Student: Which surface of the target does this binder cover?

Tutor: A mostly helical patch, with adjoining loops, on HpaR, the bacterial homoprotocatechuate degradation operon regulator. The 69-residue minibinder lays two helices against it.

Student: Here is the target: MKTDLGFYIKKLENLLQRQAYKAYHGKNDNDYSLMNMWITDFLTDHESKDIFPKDIEEEFFITRATTSKMLALMEKKELIARESVPEDGRLKKIVLLPKGRELQKKCIQMRDKIEEKLTVNLTEEEKKQFLIISKKIIDGMS

And here is the starting binder: GNEEKREELRRYFRREKREFEERKEELSRRFLAATDEEDVESLFQQLYNAARDFKLKRESYRREMRELA

Backbone model:
């Protein structure tokens, strides 16, 4: 077997993408569409601050009109609401409603399942070493 | 030398950015016009993928420019 780290890294990336794709598409019905899950993931990752429609535009590189339709579709499904902030009534932050928090839990569960598959044949020490080595490689390549 | 390589890289990135903006505009128009959920989902996936590809190209461009500075 060759000692080419690049070969294995590329193969791992391809497998990871397949697992993520299956997790989002293989079981999903209309309420758990890929669009809704990606937006919910973004909100989850940034829940320490208020998120406004402009943040969605910047994250996904989409227009204001496209963002407005996307958010309206999610509001219609009762996944999110838009709420005014105390300091400026013209700004409306995006918040998860109870149904959106259920989707959030499913997104977290899907990420946990993928992690389980990645580590199924690894010991805790092997996982720890993989993280250390991966960080060294990333730092050296940056 | 490095100045010639930097100018070539700038020209390449400007072209990539223009192509991305044109693709984004086209996909956005179709997304706004879409009425069924399957089309909405497919168009959003295409927008997301185009944006991800462009983000990677932009990061590579910024890194290469720093190396040539």
């Amino acid at each position: 077997m060759k000692t080419d780290l690049g070969f294995y890294i590329k193969k791992l990336e391809n497998l990871l993408q397949r697992q993520a794709y299956k997790a989002y598409h293989g079981k999903n019905d209309n309420d758990y569409s890929l669009m809704n899950m990606w937006i919910t993931d973004f909100l989850t990752d940034h829940e320490s601050k208020d998120i406004f429609p402009k943040d969605i535009e910047e994250e996904f590189f989409i227009t204001r009109a496209t963002t407005s339709k996307m958010l309206a579709l999610m509001e219609k499904k009762e996944l999110i609401a838009r709420e005014s902030v105390p300091e400026d009534g013209r700004l409306k932050k995006i918040v998860l409603l109870p149904k959106g928090r259920e989707l959030q839990k499913k997104c977290i569960q899907m990420r946990d399942k993928i992690e389980e598959k990645l580590t199924v044949n690894l010991t805790e020490e092997e996982k720890k070493q993989f993280l250390i080595i991966s960080k060294k490689i990333i730092d050296g390549m940056s | 030398g490095n100045e010639e390589k930097r100018e070539e890289l700038r020209r390449y990135f400007r072209r990539e950015k223009r192509e991305f903006e044109e693709r984004k505009e086209e996909l956005s128009r179709r997304f706004l016009a879409a009425t069924d959920e399957e089309d909405v989902e497919s168009l959003f996936q295409q927008l997301y993928n185009a944006a991800r590809d462009f983000k990677l190209k932009r990061e590579s461009y910024r890194r290469e420019m720093r190396e040539l500075a």

How are its mutants judged?

Tutor: Each is made from the incumbent, the best design so far, and compared with it. All structures and binding outcomes are computational estimates, not measurements.

Student: What do E37A and V40M do together in binder helix 2?

Tutor: Computed binding goes down. E37 forms a salt bridge with target K77, which alanine cannot make, and V40 rests against target M35. The mutant has no reliable pose, and neither mutation can be blamed alone.

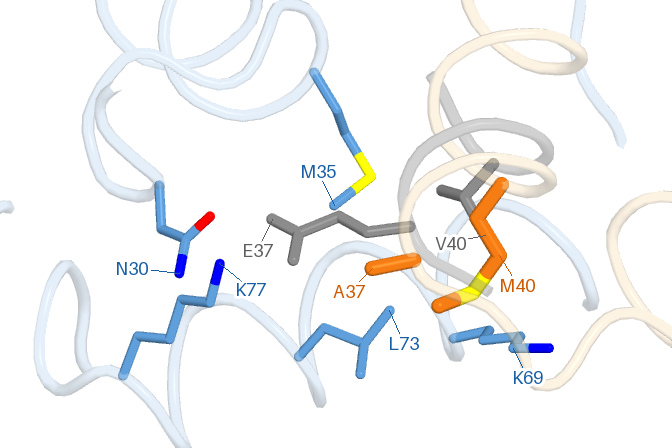
E37A and V40M near target M35, L73 and K77, with old side chains gray, new ones orange and target residues blue. The close-ups each come from a single predicted structure, whose polar contacts are dashed; only those that persist from model to model count as bonds in the text.

Student: And V40A alone?

Tutor: Predicted binding is weaker. The new contacts are uncertain, but alanine probably covers less of the target's hydrophobic M35 than valine does.

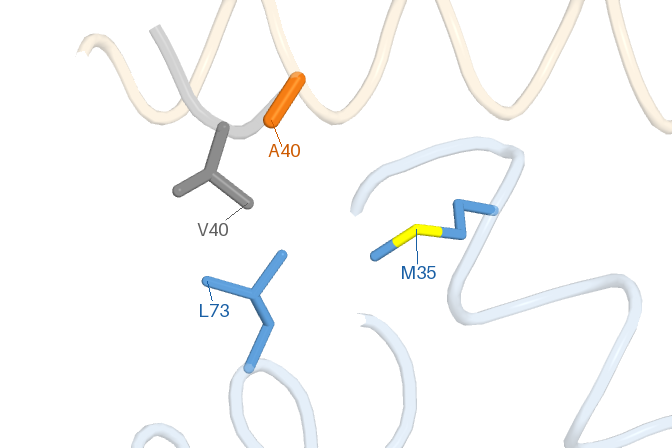
V40A beside target M35 and L73.

Student: What about S28V, in helix 1?

Tutor: Computed binding drops sharply. The serine only grazes target T63 and T66. A branched side chain may crowd them, though without a dependable pose that is a guess.

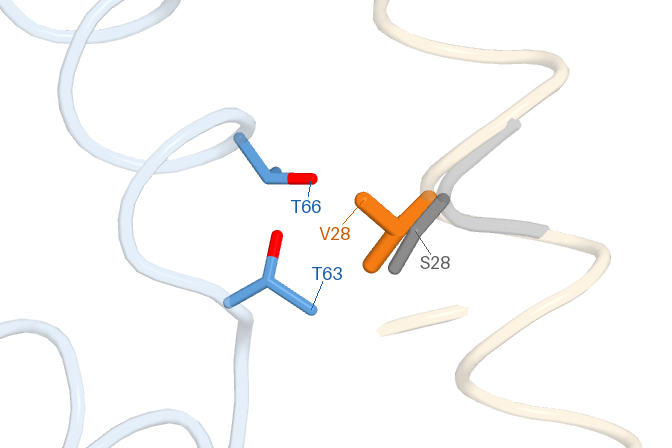
S28V overlaid on the incumbent's pose, with target T63 and T66.

Student: How does F44K fare in helix 2?

Tutor: Predicted binding is far weaker. F44 nestles among target M35, W38 and M70. The mutant cannot be placed confidently; presumably a charged lysine suits this oily pocket poorly.

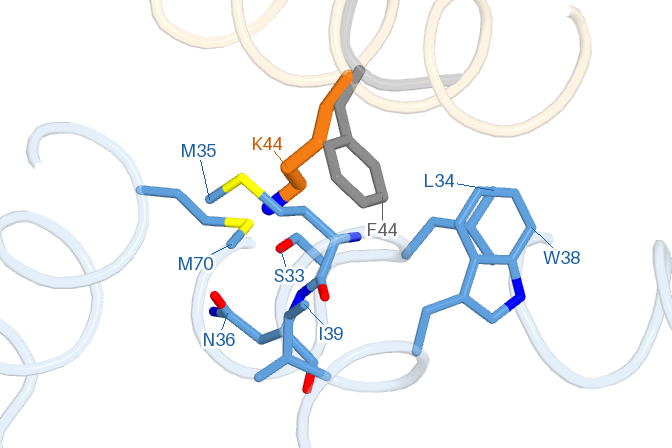
F44K overlaid on the incumbent's pose, with target M35, W38 and M70.

Student: Suppose F20V in helix 1 joins F54M in helix 2?

Tutor: The pair lowers computed binding. Both original rings lean on target F61, so lost aromatic packing is a plausible cause, although the new arrangement and each mutation's share are unknown.

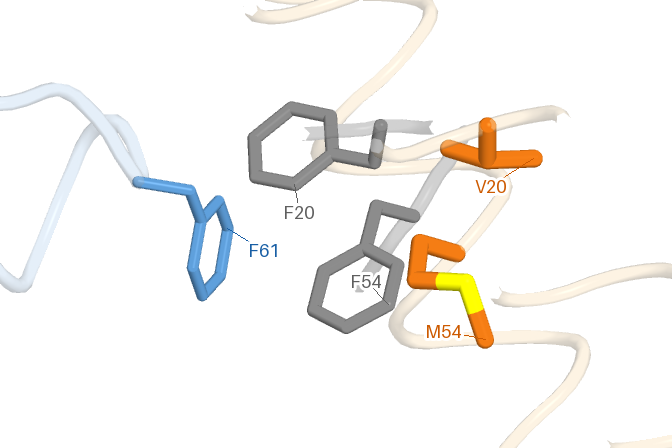
F20V and F54M around target F61.

Student: What about K24L and E41M, also one per helix?

Tutor: Computed binding falls steeply, and no trustworthy pose emerges. K24 only brushes target F61 and I62, whereas E41 hydrogen-bonds to target S33 and the backbone of L34 and M35. Methionine cannot replace those bonds, though K24L may contribute too.

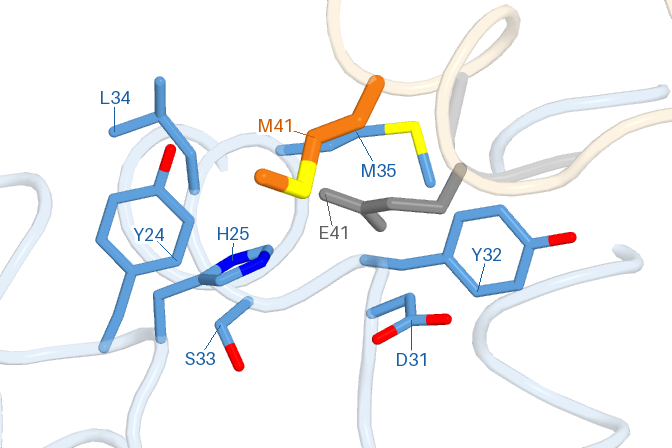
E41M near target S33, L34 and M35.

Student: And S28L with A34Q, in the binder's loop?

Tutor: Predicted binding is much weaker. A34 hydrogen-bonds through its backbone to target K69, and whether glutamine preserves that is unclear. Leucine, like valine, may be too bulky at position 28.

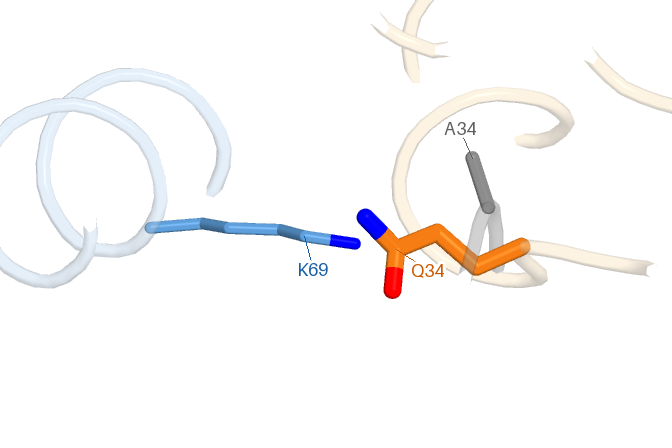
A34Q overlaid on the incumbent's pose, with target K69.

Student: What does A33Y do at the end of helix 1?

Tutor: It sends computed binding far down. The alanine hardly reaches target K69, and the mutant's placement is uncertain, so the contacts do not explain this.

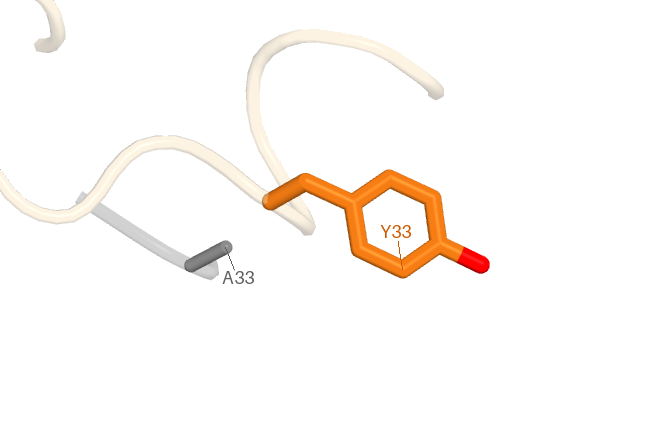
A33Y, with no target residue close enough to draw.

Student: How about A51F and R58E in helix 2?

Tutor: Predicted binding weakens. A51 and R58 both lie against target F61. An added ring might crowd it, and glutamate might cover it less well than arginine, but no reliable pose settles the matter.

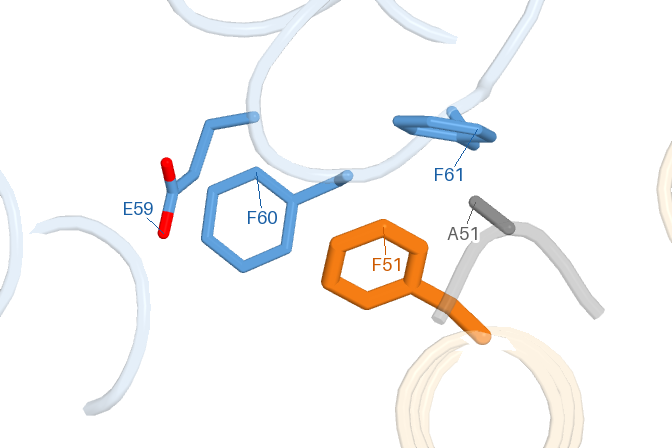
A51F beside target E59, F60 and F61.

Student: What happens with F44V and its neighbor Q45S?

Tutor: Computed binding goes down a long way. Both side chains shrink, possibly leaving gaps in the pocket F44 fills and at target L34, which Q45 touches. The new contacts are unresolved.

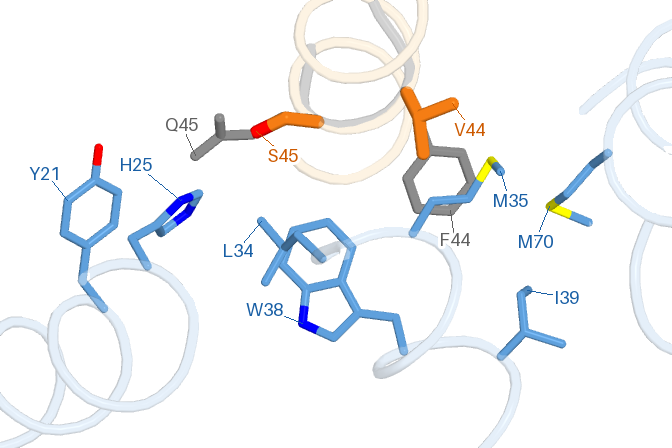
F44V and Q45S overlaid on the incumbent's pose, with target L34, M35, W38 and M70.

Student: And L32K, in helix 1, with F44N?

Tutor: Predicted binding is far weaker, with no convincing pose. L32 sits against target A65 and K69. Both mutations put polar groups where hydrophobic ones make contact, so either could hurt.

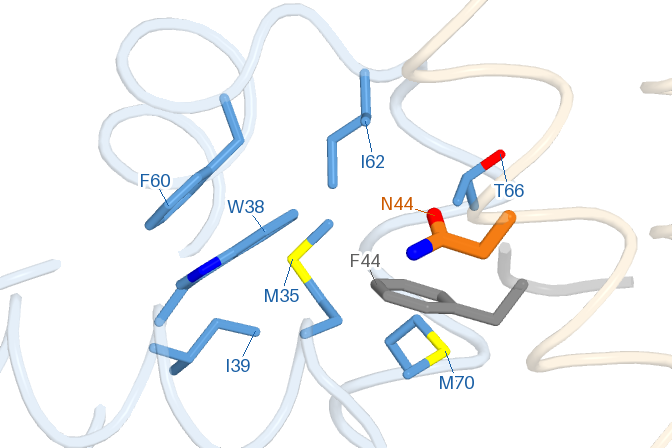
F44N among target M35, W38, I62 and M70.

Student: What about F44I with K55E, farther along helix 2?

Tutor: Computed binding plunges. K55 touches target F61 and holds E59 through a salt bridge and a hydrogen bond to its backbone. Glutamate could repel E59, while isoleucine lacks phenylalanine's broad ring. The mutant's geometry is too uncertain to confirm either idea.

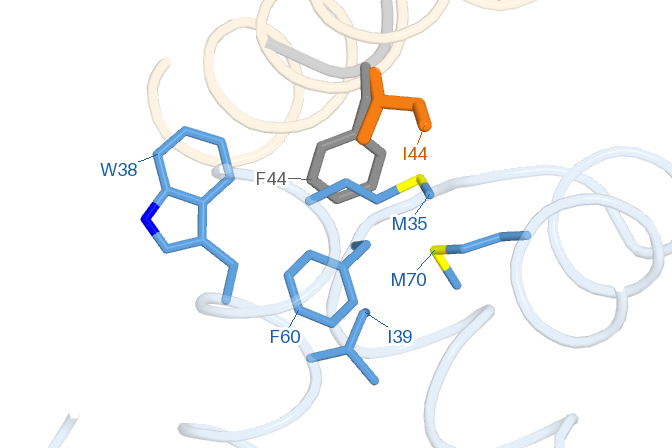
F44I overlaid on the incumbent's pose, with target M35, W38 and M70.

Student: How do N49Y and L56D fare in helix 2?

Tutor: Predicted binding is stronger, and this mutant becomes the incumbent. Neither original residue touches the target steadily, nor does D56, but Y49 now lies against target W38. That aromatic contact is a likely reason, although the pair is not separated.

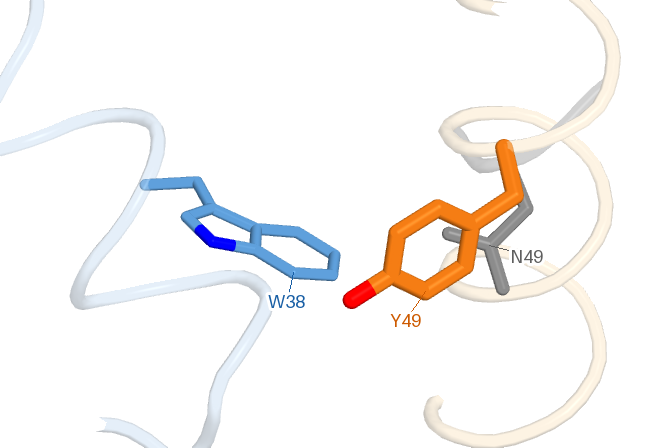
N49Y beside target W38.

Student: On that background, what do L32E and F44L do?

Tutor: They make predicted binding much weaker, leaving the pose in doubt. Leucine is hydrophobic but may underfill the space among target M35, W38 and M70, and glutamate may pack less well against target A65 and K69.

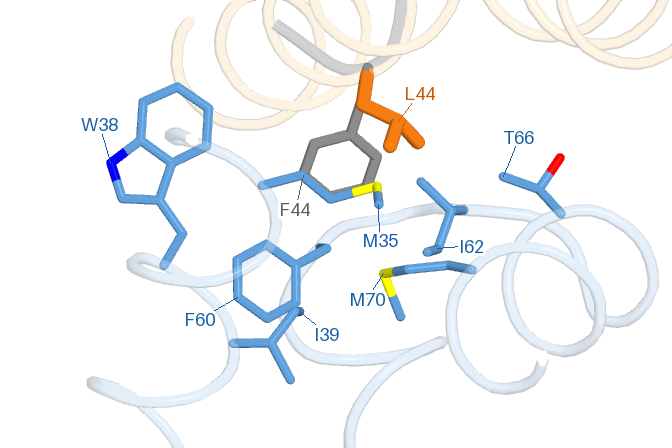
F44L overlaid on the incumbent's pose, with target M35, W38 and M70.

Student: And R52Q with E64K, in helix 2?

Tutor: Computed binding goes up, so both join the incumbent. R52's salt bridge to target E13 disappears, and neither new residue contacts the target steadily. However, binder S60 now meets target S142, and binder R63 forms a salt bridge with target D139. The benefit may be indirect, through how this helix end settles.

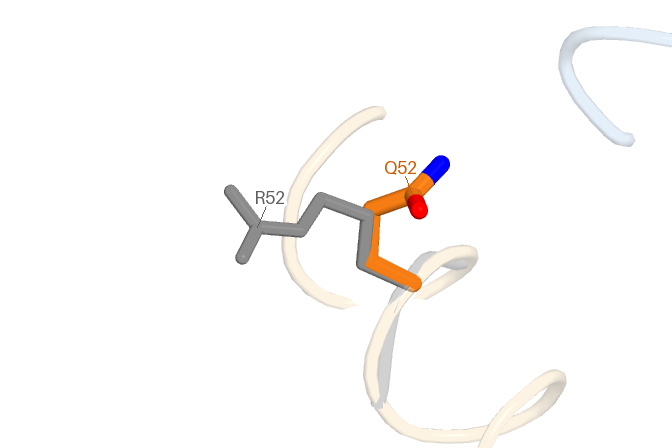
R52Q, with the old binder overlaid on the new pose and no target residue close enough to draw.

Student: What does A51G do?

Tutor: It strengthens predicted binding and is carried forward. Glycine only skims target F61, where alanine packs against it. Binder F44 gains contact with target I62, while binder K55 loses its hydrogen bond to target E59's backbone. Removing a methyl group perhaps lets the helix seat differently.

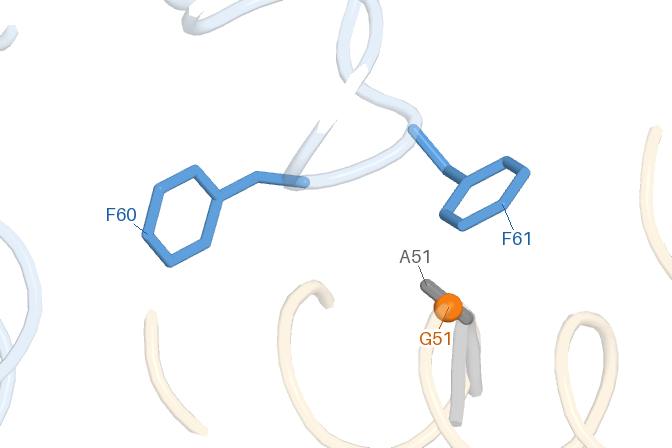
A51G beside target F60 and F61.

Student: What about L32E alone?

Tutor: Computed binding goes down. Glutamate keeps the contact with target A65 and the backbone hydrogen bond to K69, but stops packing against that lysine and forms no salt bridge. The position seems to suit a side chain that covers lysine's hydrocarbon stem.

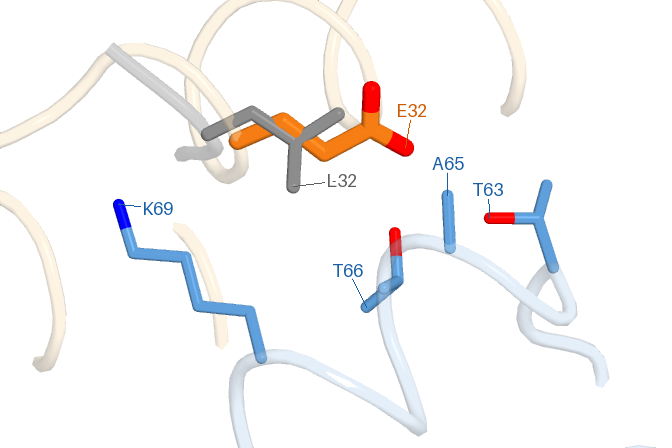
L32E near target A65 and K69.

Student: And F31I, next door in helix 1?

Tutor: Predicted binding is far weaker. F31 spans target M35, T66, K69 and M70; isoleucine retains only the T66 packing and the backbone hydrogen bond to K69. Binder E41 also loses its hydrogen bonds to the target's backbone. New packing by binder E41, F44 and L47 apparently cannot compensate.

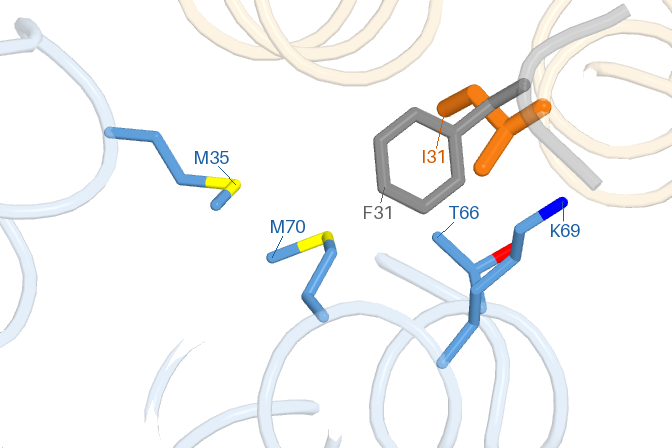
F31I among target M35, T66, K69 and M70.

Student: How does D56Y fare in helix 2?

Tutor: Computed binding is essentially unchanged, so the incumbent stays. Tyrosine rests on target I138 and S142, which aspartate scarcely reaches. Extra contact does not always bring a predicted gain.

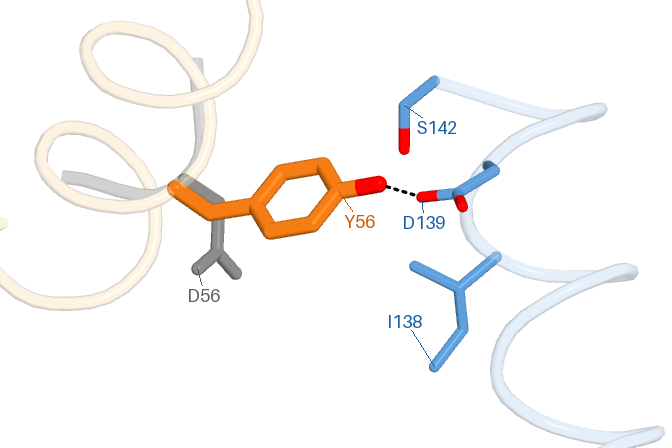
D56Y near target I138, D139 and S142.

Student: Which design is best overall?

Tutor: The one carrying N49Y, A51G, R52Q, L56D and E64K, whose predicted binding is far stronger than the starting binder's: GNEEKREELRRYFRREKREFEERKEELSRRFLAATDEEDVESLFQQLYYAGQDFKDKRESYRRKMRELA

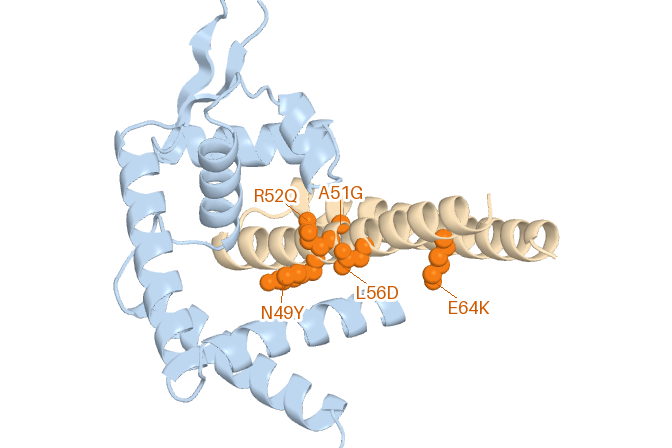
The final complex, with the target pale blue, the binder pale orange and side chains that differ from the start as orange spheres.

Student: So what does this target want from a binder?

Tutor: The predictions favor phenylalanines at binder positions 31 and 44, covering target M35 and M70, flanked by hydrophobic L32 and V40. They also favor glycine at 51, beside target F61. Evidence from paired mutations is less direct, but supports binder F20, F54, K55 and R58 around that same ring, E41 hydrogen-bonding to the target's backbone, and Y49 against target W38.

They disfavor shrinking the central aromatics, putting charge at binder positions 32 or 44, and adding bulk at 28, 33 and probably 51, where small residues seem to fit best.